Q: What is the target, and where does the binder sit?

A: It is a peptidase C39 domain-containing protein from Methylophaga, possibly just one domain of it. A helical minibinder of 71 residues lies across its strands and nearby loops, a site that mixes aromatic and basic side chains.

Q: The target sequence is: MNSQSNYWAIVQEETTGCGIAACANLAQISYAEAKQLANSLGIYAEDKRLWSETAHIRQLLSALNIAASKKQTAFDSWDKLPEKALIALKWREKSGNAFWHWAVFIRQGNDAIVIDSAQRLKSPIRTDFGRMKPKWFIEVE

The starting binder is: MSLEEREELFDEIVDLIMENDENSKKFFSILKERLGTEDPFEVVLDYDELSDEEFQIMIDAYEETIEILNQ

Modelled complex:
């Protein structure tokens, strides 16, 4: 347990910062710490590759020693998700480009949550599964 | 505004923000100011669920961005 035991759910601190925040939530570190590491690797929230491709978030996860599946698996149902996953919410595909909002799915026993770092939410911990429509997920360890 | 009209403008906005990071930074900065929200990217992702008033604000932000970029 780190000295900040209440870091279970991290809210993004930048426009387009959901990928960095998702990594912070998986690593249980602050947004600022995840951002510092990302920036040291040349990864920035405003770089569209962080929210329109998977390579940057995978590089950041690797630097945090978090294993991620090489597969991007189509979402079927919440019951079939692994214990931890990155999920793609609000998927948009237009004019040959795709982009999305990153969020984190965590299951502990019979309890499951999505950690959604968007600043507009009243709480970053979501259980309104019927309202969230993931496109695909990446299993993480 | 019809859903078809929203989709056409959304396509233009996507082209703008995906062209380069300077365009996206400018657009998101203007949109953030006009909406008074901390999260303009999430608003763009919700374009089909916005009120007509919110969507008009997004149109205005797009038009302001284009005007500035064409100077």
């Amino acid at each position: 347990m780190n000295s900040q035991s209440n870091y279970w759910a991290i809210v993004q601190e930048e426009t387009t910062g959901c990928g960095i925040a998702a990594c912070a939530n998986l690593a249980q570190i602050s947004y600022a710490e995840a951002k510092q590491l990302a920036n040291s690797l040349g990864i920035y929230a405003e770089d569209k590759r962080l929210w329109s491709e998977t390579a940057h978030i995978r590089q950041l996860l690797s630097a945090l020693n978090i294993a991620a599946s090489k597969k991007q698996t189509a979402f079927d149902s919440w019951d079939k998700l692994p214990e931890k996953a990155l999920i793609a919410l609000k998927w948009r595909e237009k004019s040959g480009n795709a982009f999305w909002h990153w969020a984190v799915f965590i299951r502990q026993g019979n309890d499951a949550i999505v950690i959604d770092s968007a600043q507009r939410l009243k709480s970053p911990i979501r259980t309104d599964f019927g309202r969230m429509k993931p496109k695909w997920f990446i299993e993480v360890e | 505004m019809s859903l078809e009209e929203r989709e056409e403008l959304f396509d233009e906005i996507v082209d703008l923000i995906m062209e380069n990071d300077e365009n996206s930074k400018k657009f998101f900065s203007i949109l953030k100011e006009r909406l008074g929200t901390e999260d303009p990217f999430e608003v763009v992702l919700d374009y089909d669920e916005l009120s007509d008033e919110e969507f008009q604000i997004m149109i205005d932000a797009y038009e302001e961005t284009i005007e500035i970029l064409n100077q």

What holds them together?

A: Nothing here has been measured; structures and binding effects alike are computed. Binder F41 packs against target T16, W51, F99 and W100, and binder F10, V14, I17 and L45 also cover F99. Binder D21, E42, D46 and D48 form salt bridges with target K48, K90 and R92. Each candidate carries two binder mutations and is compared with the parent, the best design so far.

Q: What happens with T37K and L45I?

A: The candidate underperforms in silico by a wide margin. Binder position 37, in a loop, has no steady contact either way. In helix 3, I45 keeps most of leucine's contacts but trades target H101 for W100, and binder E42 also loses H101. Isoleucine's branching near the backbone may fit poorly, though T37K could contribute.

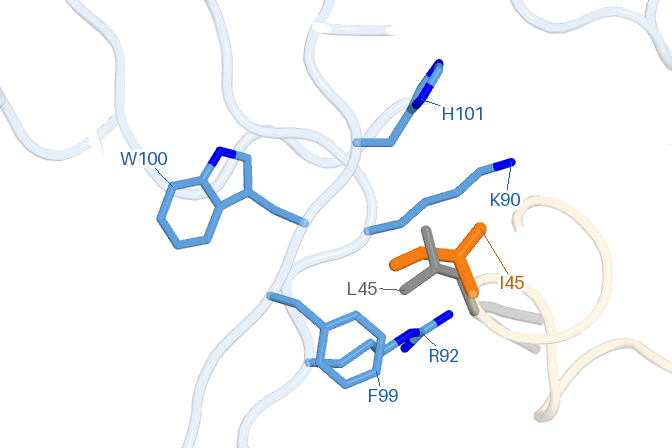
L45I beside target K90, R92, F99, W100 and H101, with the old side chain gray, the new one orange and target residues blue. Throughout, dashed lines are the polar contacts of just the one model drawn; the text goes by what most predictions agree on, which may be fewer bonds.

Q: And E7Y with F41I?

A: Predicted binding is much weaker, with no reliable pose. Binder E7, in helix 1, had no steady contact, whereas F41, in helix 3, lay against three target aromatics. Isoleucine probably cannot fill the ring's space.

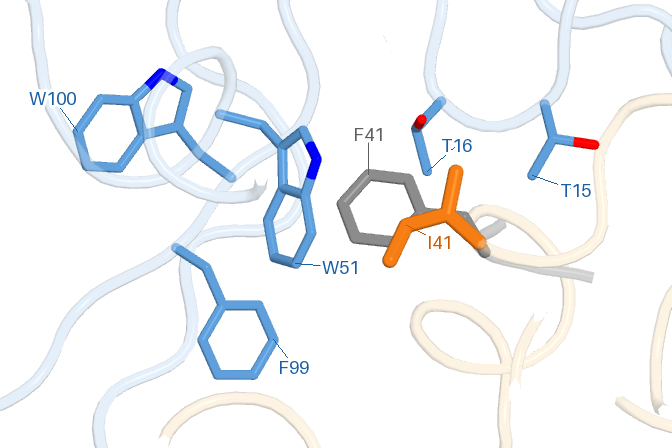
F41I with target T15, T16, W51, F99 and W100.

Q: What about E7Y with F41N?

A: This also underperforms heavily in silico, and its placement is uncertain. Small, polar asparagine seems a poor match for aromatic surroundings, but both candidates share E7Y, so binder position 41 cannot take sole blame.

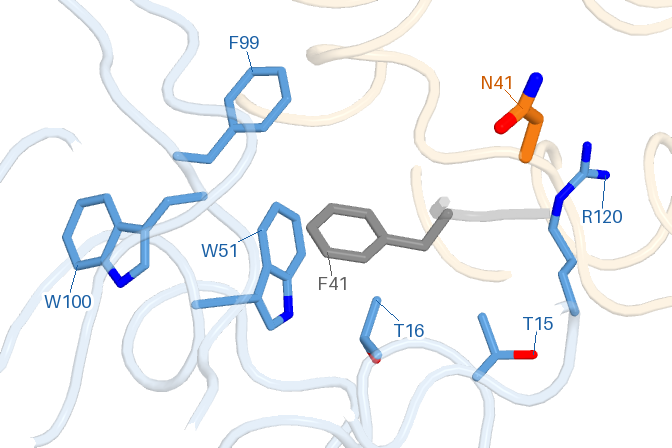
F41N laid onto the parent's pose, with target T15, T16, W51, F99, W100 and R120.

Q: How do V14L and F28Y fare?

A: They are predicted to bind far more weakly, and no trustworthy pose emerges. Binder V14, in helix 1, rested on target K94 and F99; F28, in helix 2, on target T15 and T16. Both replacements are larger, so crowding is plausible.

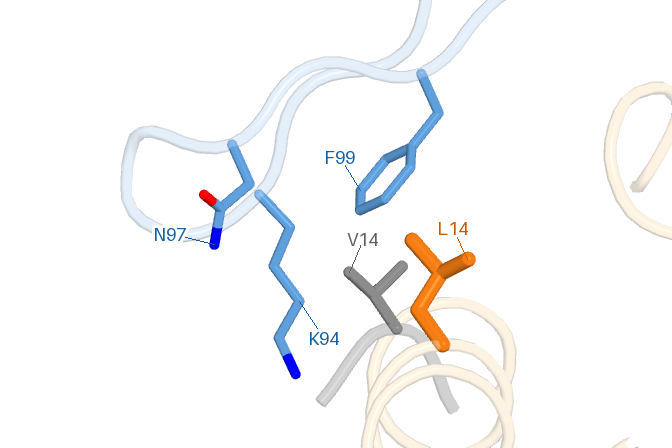
V14L with target K94, N97 and F99.

Q: F28Q with D46E?

A: The candidate greatly underperforms in silico, without a dependable pose. Glutamine removes the binder ring that covered target T15 and T16. In helix 3, glutamate keeps the charge that paired binder D46 with target K90, but lengthens its reach. Either could be responsible.

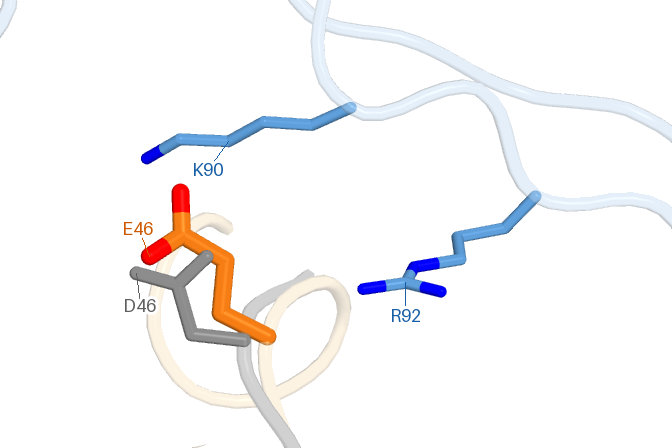
D46E laid onto the parent's pose, with target K90 and R92.

Q: What do D21F and Y47L do?

A: Binding is predicted to be weaker. In binder helix 2, D21 sat near the like charge of target D47 but bridged to target K48. F21 gives up both to lie against target Y44, E46 and D47. In helix 3, binder L47 only grazes target R92, where tyrosine packed. The new packing apparently does not repay the losses.

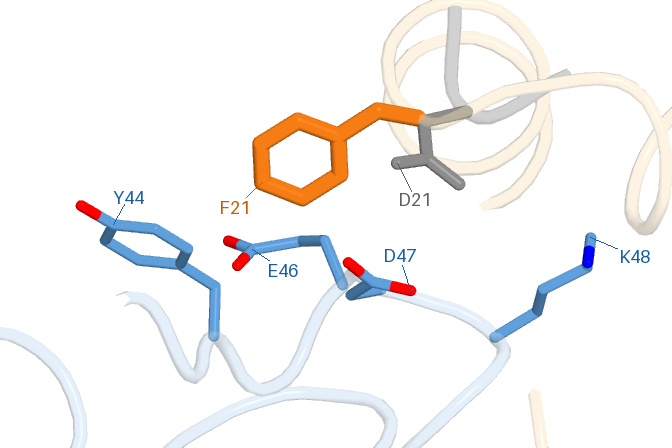
D21F with target Y44, E46, D47 and K48.

Q: And E7P with F10D?

A: The candidate performs about level with the parent in silico and is not kept. Binder position 7 still has no steady contact. In helix 1, F10 packed against target R92 and F99; D10 instead forms a salt bridge with R92, while binder D48 loses its own. One bridge may simply replace another, and the ring looks dispensable.

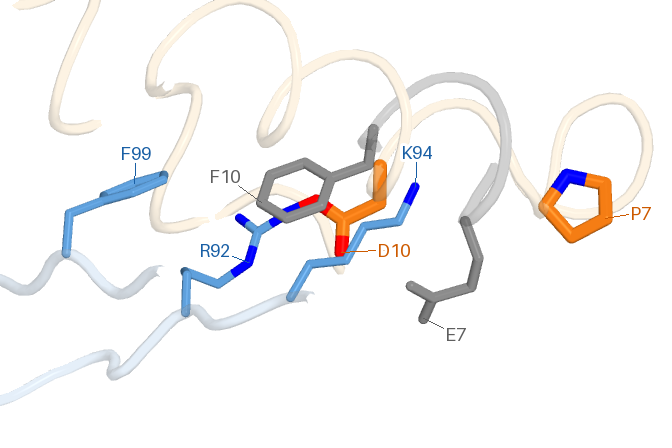
F10D and E7P with target R92, K94 and F99.

Q: What about F10M with D39S?

A: This candidate outperforms the parent in silico and takes its place. Binder M10 hardly reaches target R92, which now forms salt bridges with binder E7 and D11 and packs against V14. Removing the ring may let the arginine approach those acids. In the binder loop, S39 hydrogen-bonds to target Q119, whose backbone the aspartate had bonded, and still packs against target R120. Neither mutation earns the credit alone.

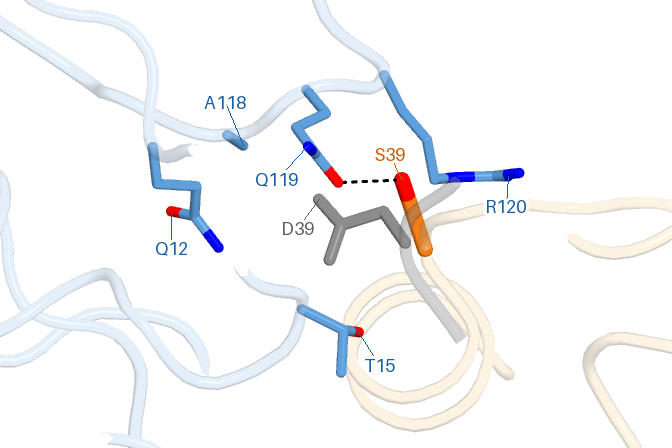
D39S with target Q12, T15, A118, Q119 and R120.

Q: How about E38A and D48T?

A: Much weaker binding is predicted. Binder E38, in the loop, only brushed target T15 and Q119, and A38 has no steady contact; nor does either residue at binder position 48. Elsewhere, binder F41 loses a backbone hydrogen bond to target T15, and binder I17 leaves target W51. Removing two acids near a basic site might matter, but the direct contacts do not explain the drop.

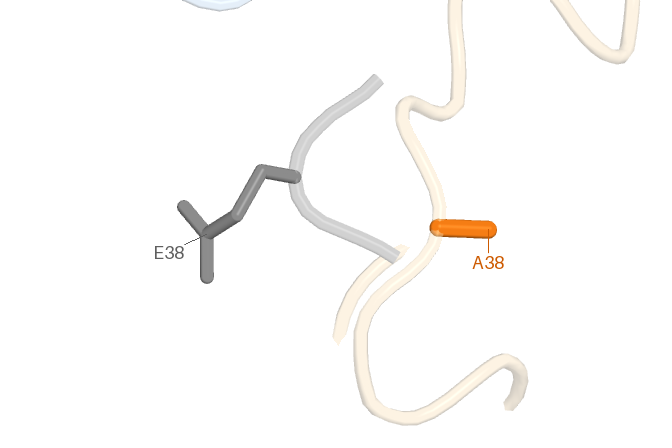
E38A, with the old binder laid onto the new pose and no target residue close enough to draw.

Q: K25R with P40V?

A: The pair underperforms in silico. Binder K25, in helix 2, has no steady contact in this parent, and R25 gains a salt bridge with target E46. However, V40 nearly loses proline's packing against target T15, and binder D21 loses its bridge to target K48. Proline may help shape the start of helix 3.

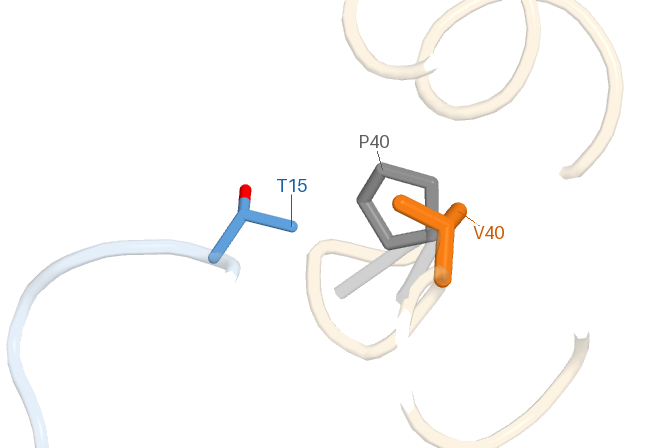
P40V with target T15.

Q: What comes of S39G and E42R?

A: The candidate is predicted to bind more weakly. Binder G39 loses serine's hydrogen bond to target Q119. In helix 3, E42 bonded to the backbone of target Q119 and R120; R42 gives that up and bridges to target D116, but approaches the positive charge of target R126. An acid probably suits this loop better.

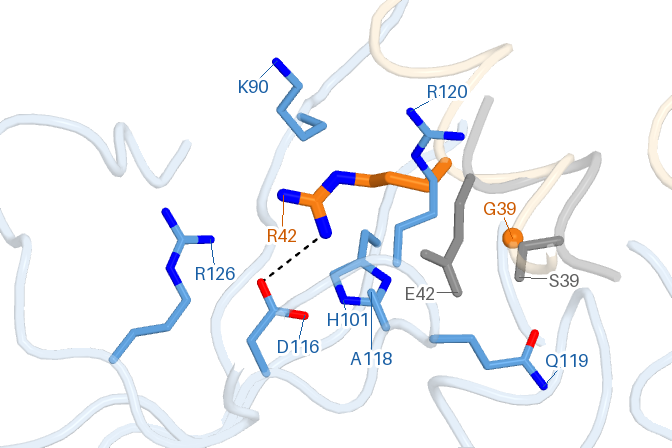
E42R and S39G with target K90, H101, D116, A118, Q119, R120 and R126.

Q: And S24R with K25R?

A: Tighter binding is predicted, and this becomes the parent. Neither helix 2 position had a steady contact. Now binder R24 hydrogen-bonds to the backbone of target E46 and lies against target W51, while R25 forms a salt bridge with E46. Arginine's length and flat, charged tip plausibly suit this acidic and aromatic patch. K25R made the same bridge alongside P40V, so that bridge alone guarantees no gain.

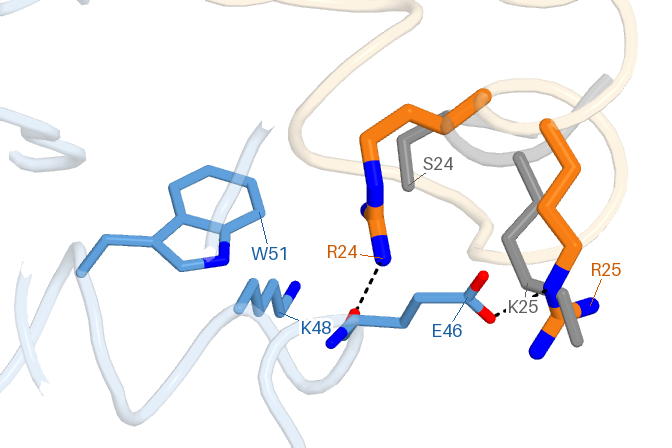
S24R and K25R with target E46, K48 and W51.

Q: What about R24Y and E42F?

A: In silico, the candidate underperforms severely and has no credible pose. The rings replace binder side chains that hydrogen-bonded to the target backbone, R24 at E46 and E42 at Q119 and R120. Losing those polar anchors is a likely cause.

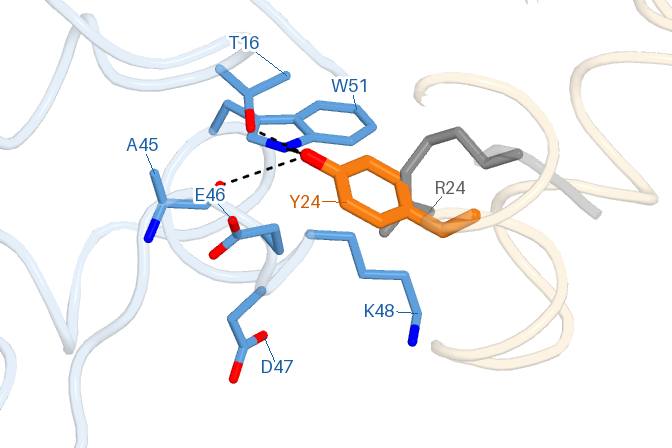
R24Y with target T16, A45, E46, D47, K48 and W51.

Q: How do V14I and P40V do?

A: They are predicted to bind more weakly. Binder I14 keeps target F99 but moves from R92 to K94, and binder E7 and D11 lose their bridges to R92. V40 again makes only faint contact with target T15. Both candidates with P40V underperform, though neither isolates it.

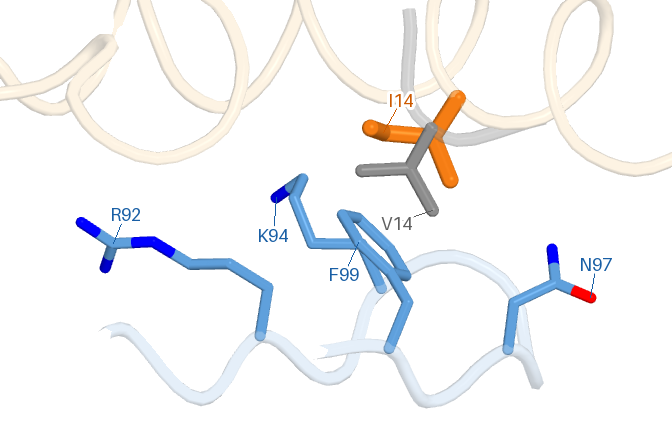
V14I with target R92, K94, N97 and F99.

Q: F28W with E38A?

A: This underperforms the parent in silico. Binder W28 rests on target T16 where phenylalanine rested on T15, and A38 only skims target R120. Binder E7 and D11 switch their bridges from target R92 to K94. The larger ring may nudge the binder aside, though the lost acid could also matter.

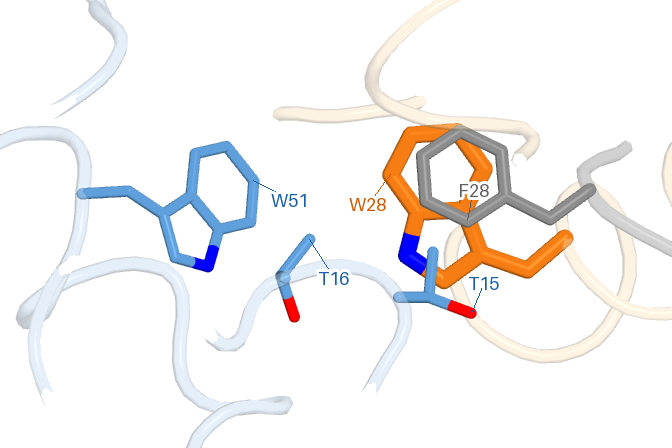
F28W with target T15, T16 and W51.

Q: And V14A with F41I?

A: Predicted binding is far weaker, and the pose shifts. Binder A14 still touches target R92 and F99. I41 keeps only target W51, losing phenylalanine's contacts with T15, T16 and F99. That points to the missing ring, although V14A may add to the loss.

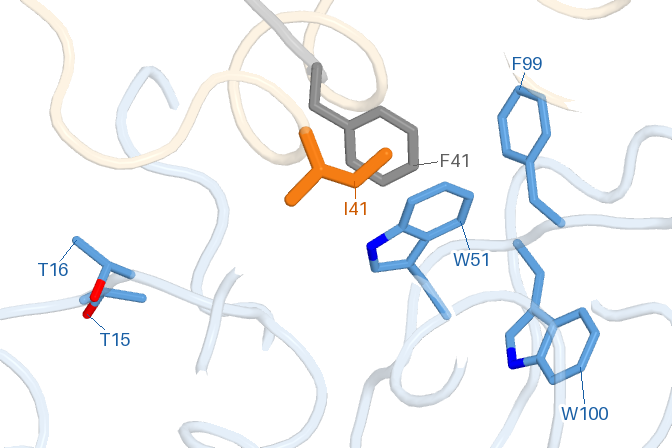
F41I with target T15, T16, W51, F99 and W100.

Q: Which design is best overall?

A: The one carrying F10M, S24R, K25R and D39S. It far outperforms the starting binder in silico, with a confidently modelled interface.

Its sequence is: MSLEEREELMDEIVDLIMENDENRRKFFSILKERLGTESPFEVVLDYDELSDEEFQIMIDAYEETIEILNQ

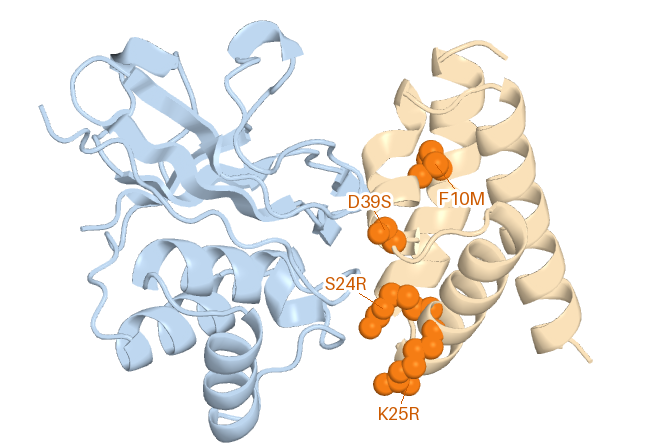
The final complex, with the target pale blue, the binder pale orange and side chains that differ from the start as orange spheres.

Q: What does this target want from a binder?

A: The predictions favor a hydrophobic center: binder F41 against target T15, T16, W51 and F99, supported by V14 and L45 on F99 and by F28 and P40 on T15.

Around it, they favor complementary polar groups. Binder acids at 7, 11, 15, 46 and 49 meet target R92, K94, K90, R120 and R131. Binder S39 and E42 hydrogen-bond to the target loop at Q119 and R120, and arginines at 24 and 25 engage target E46 and W51. Binder position 10 does not appear to need a ring.

They disfavor replacing binder F41 or P40, resizing V14 or F28, removing the acid at 38 or 42, and swapping R24 for a ring. Because the mutations come in pairs, each of these preferences remains an inference.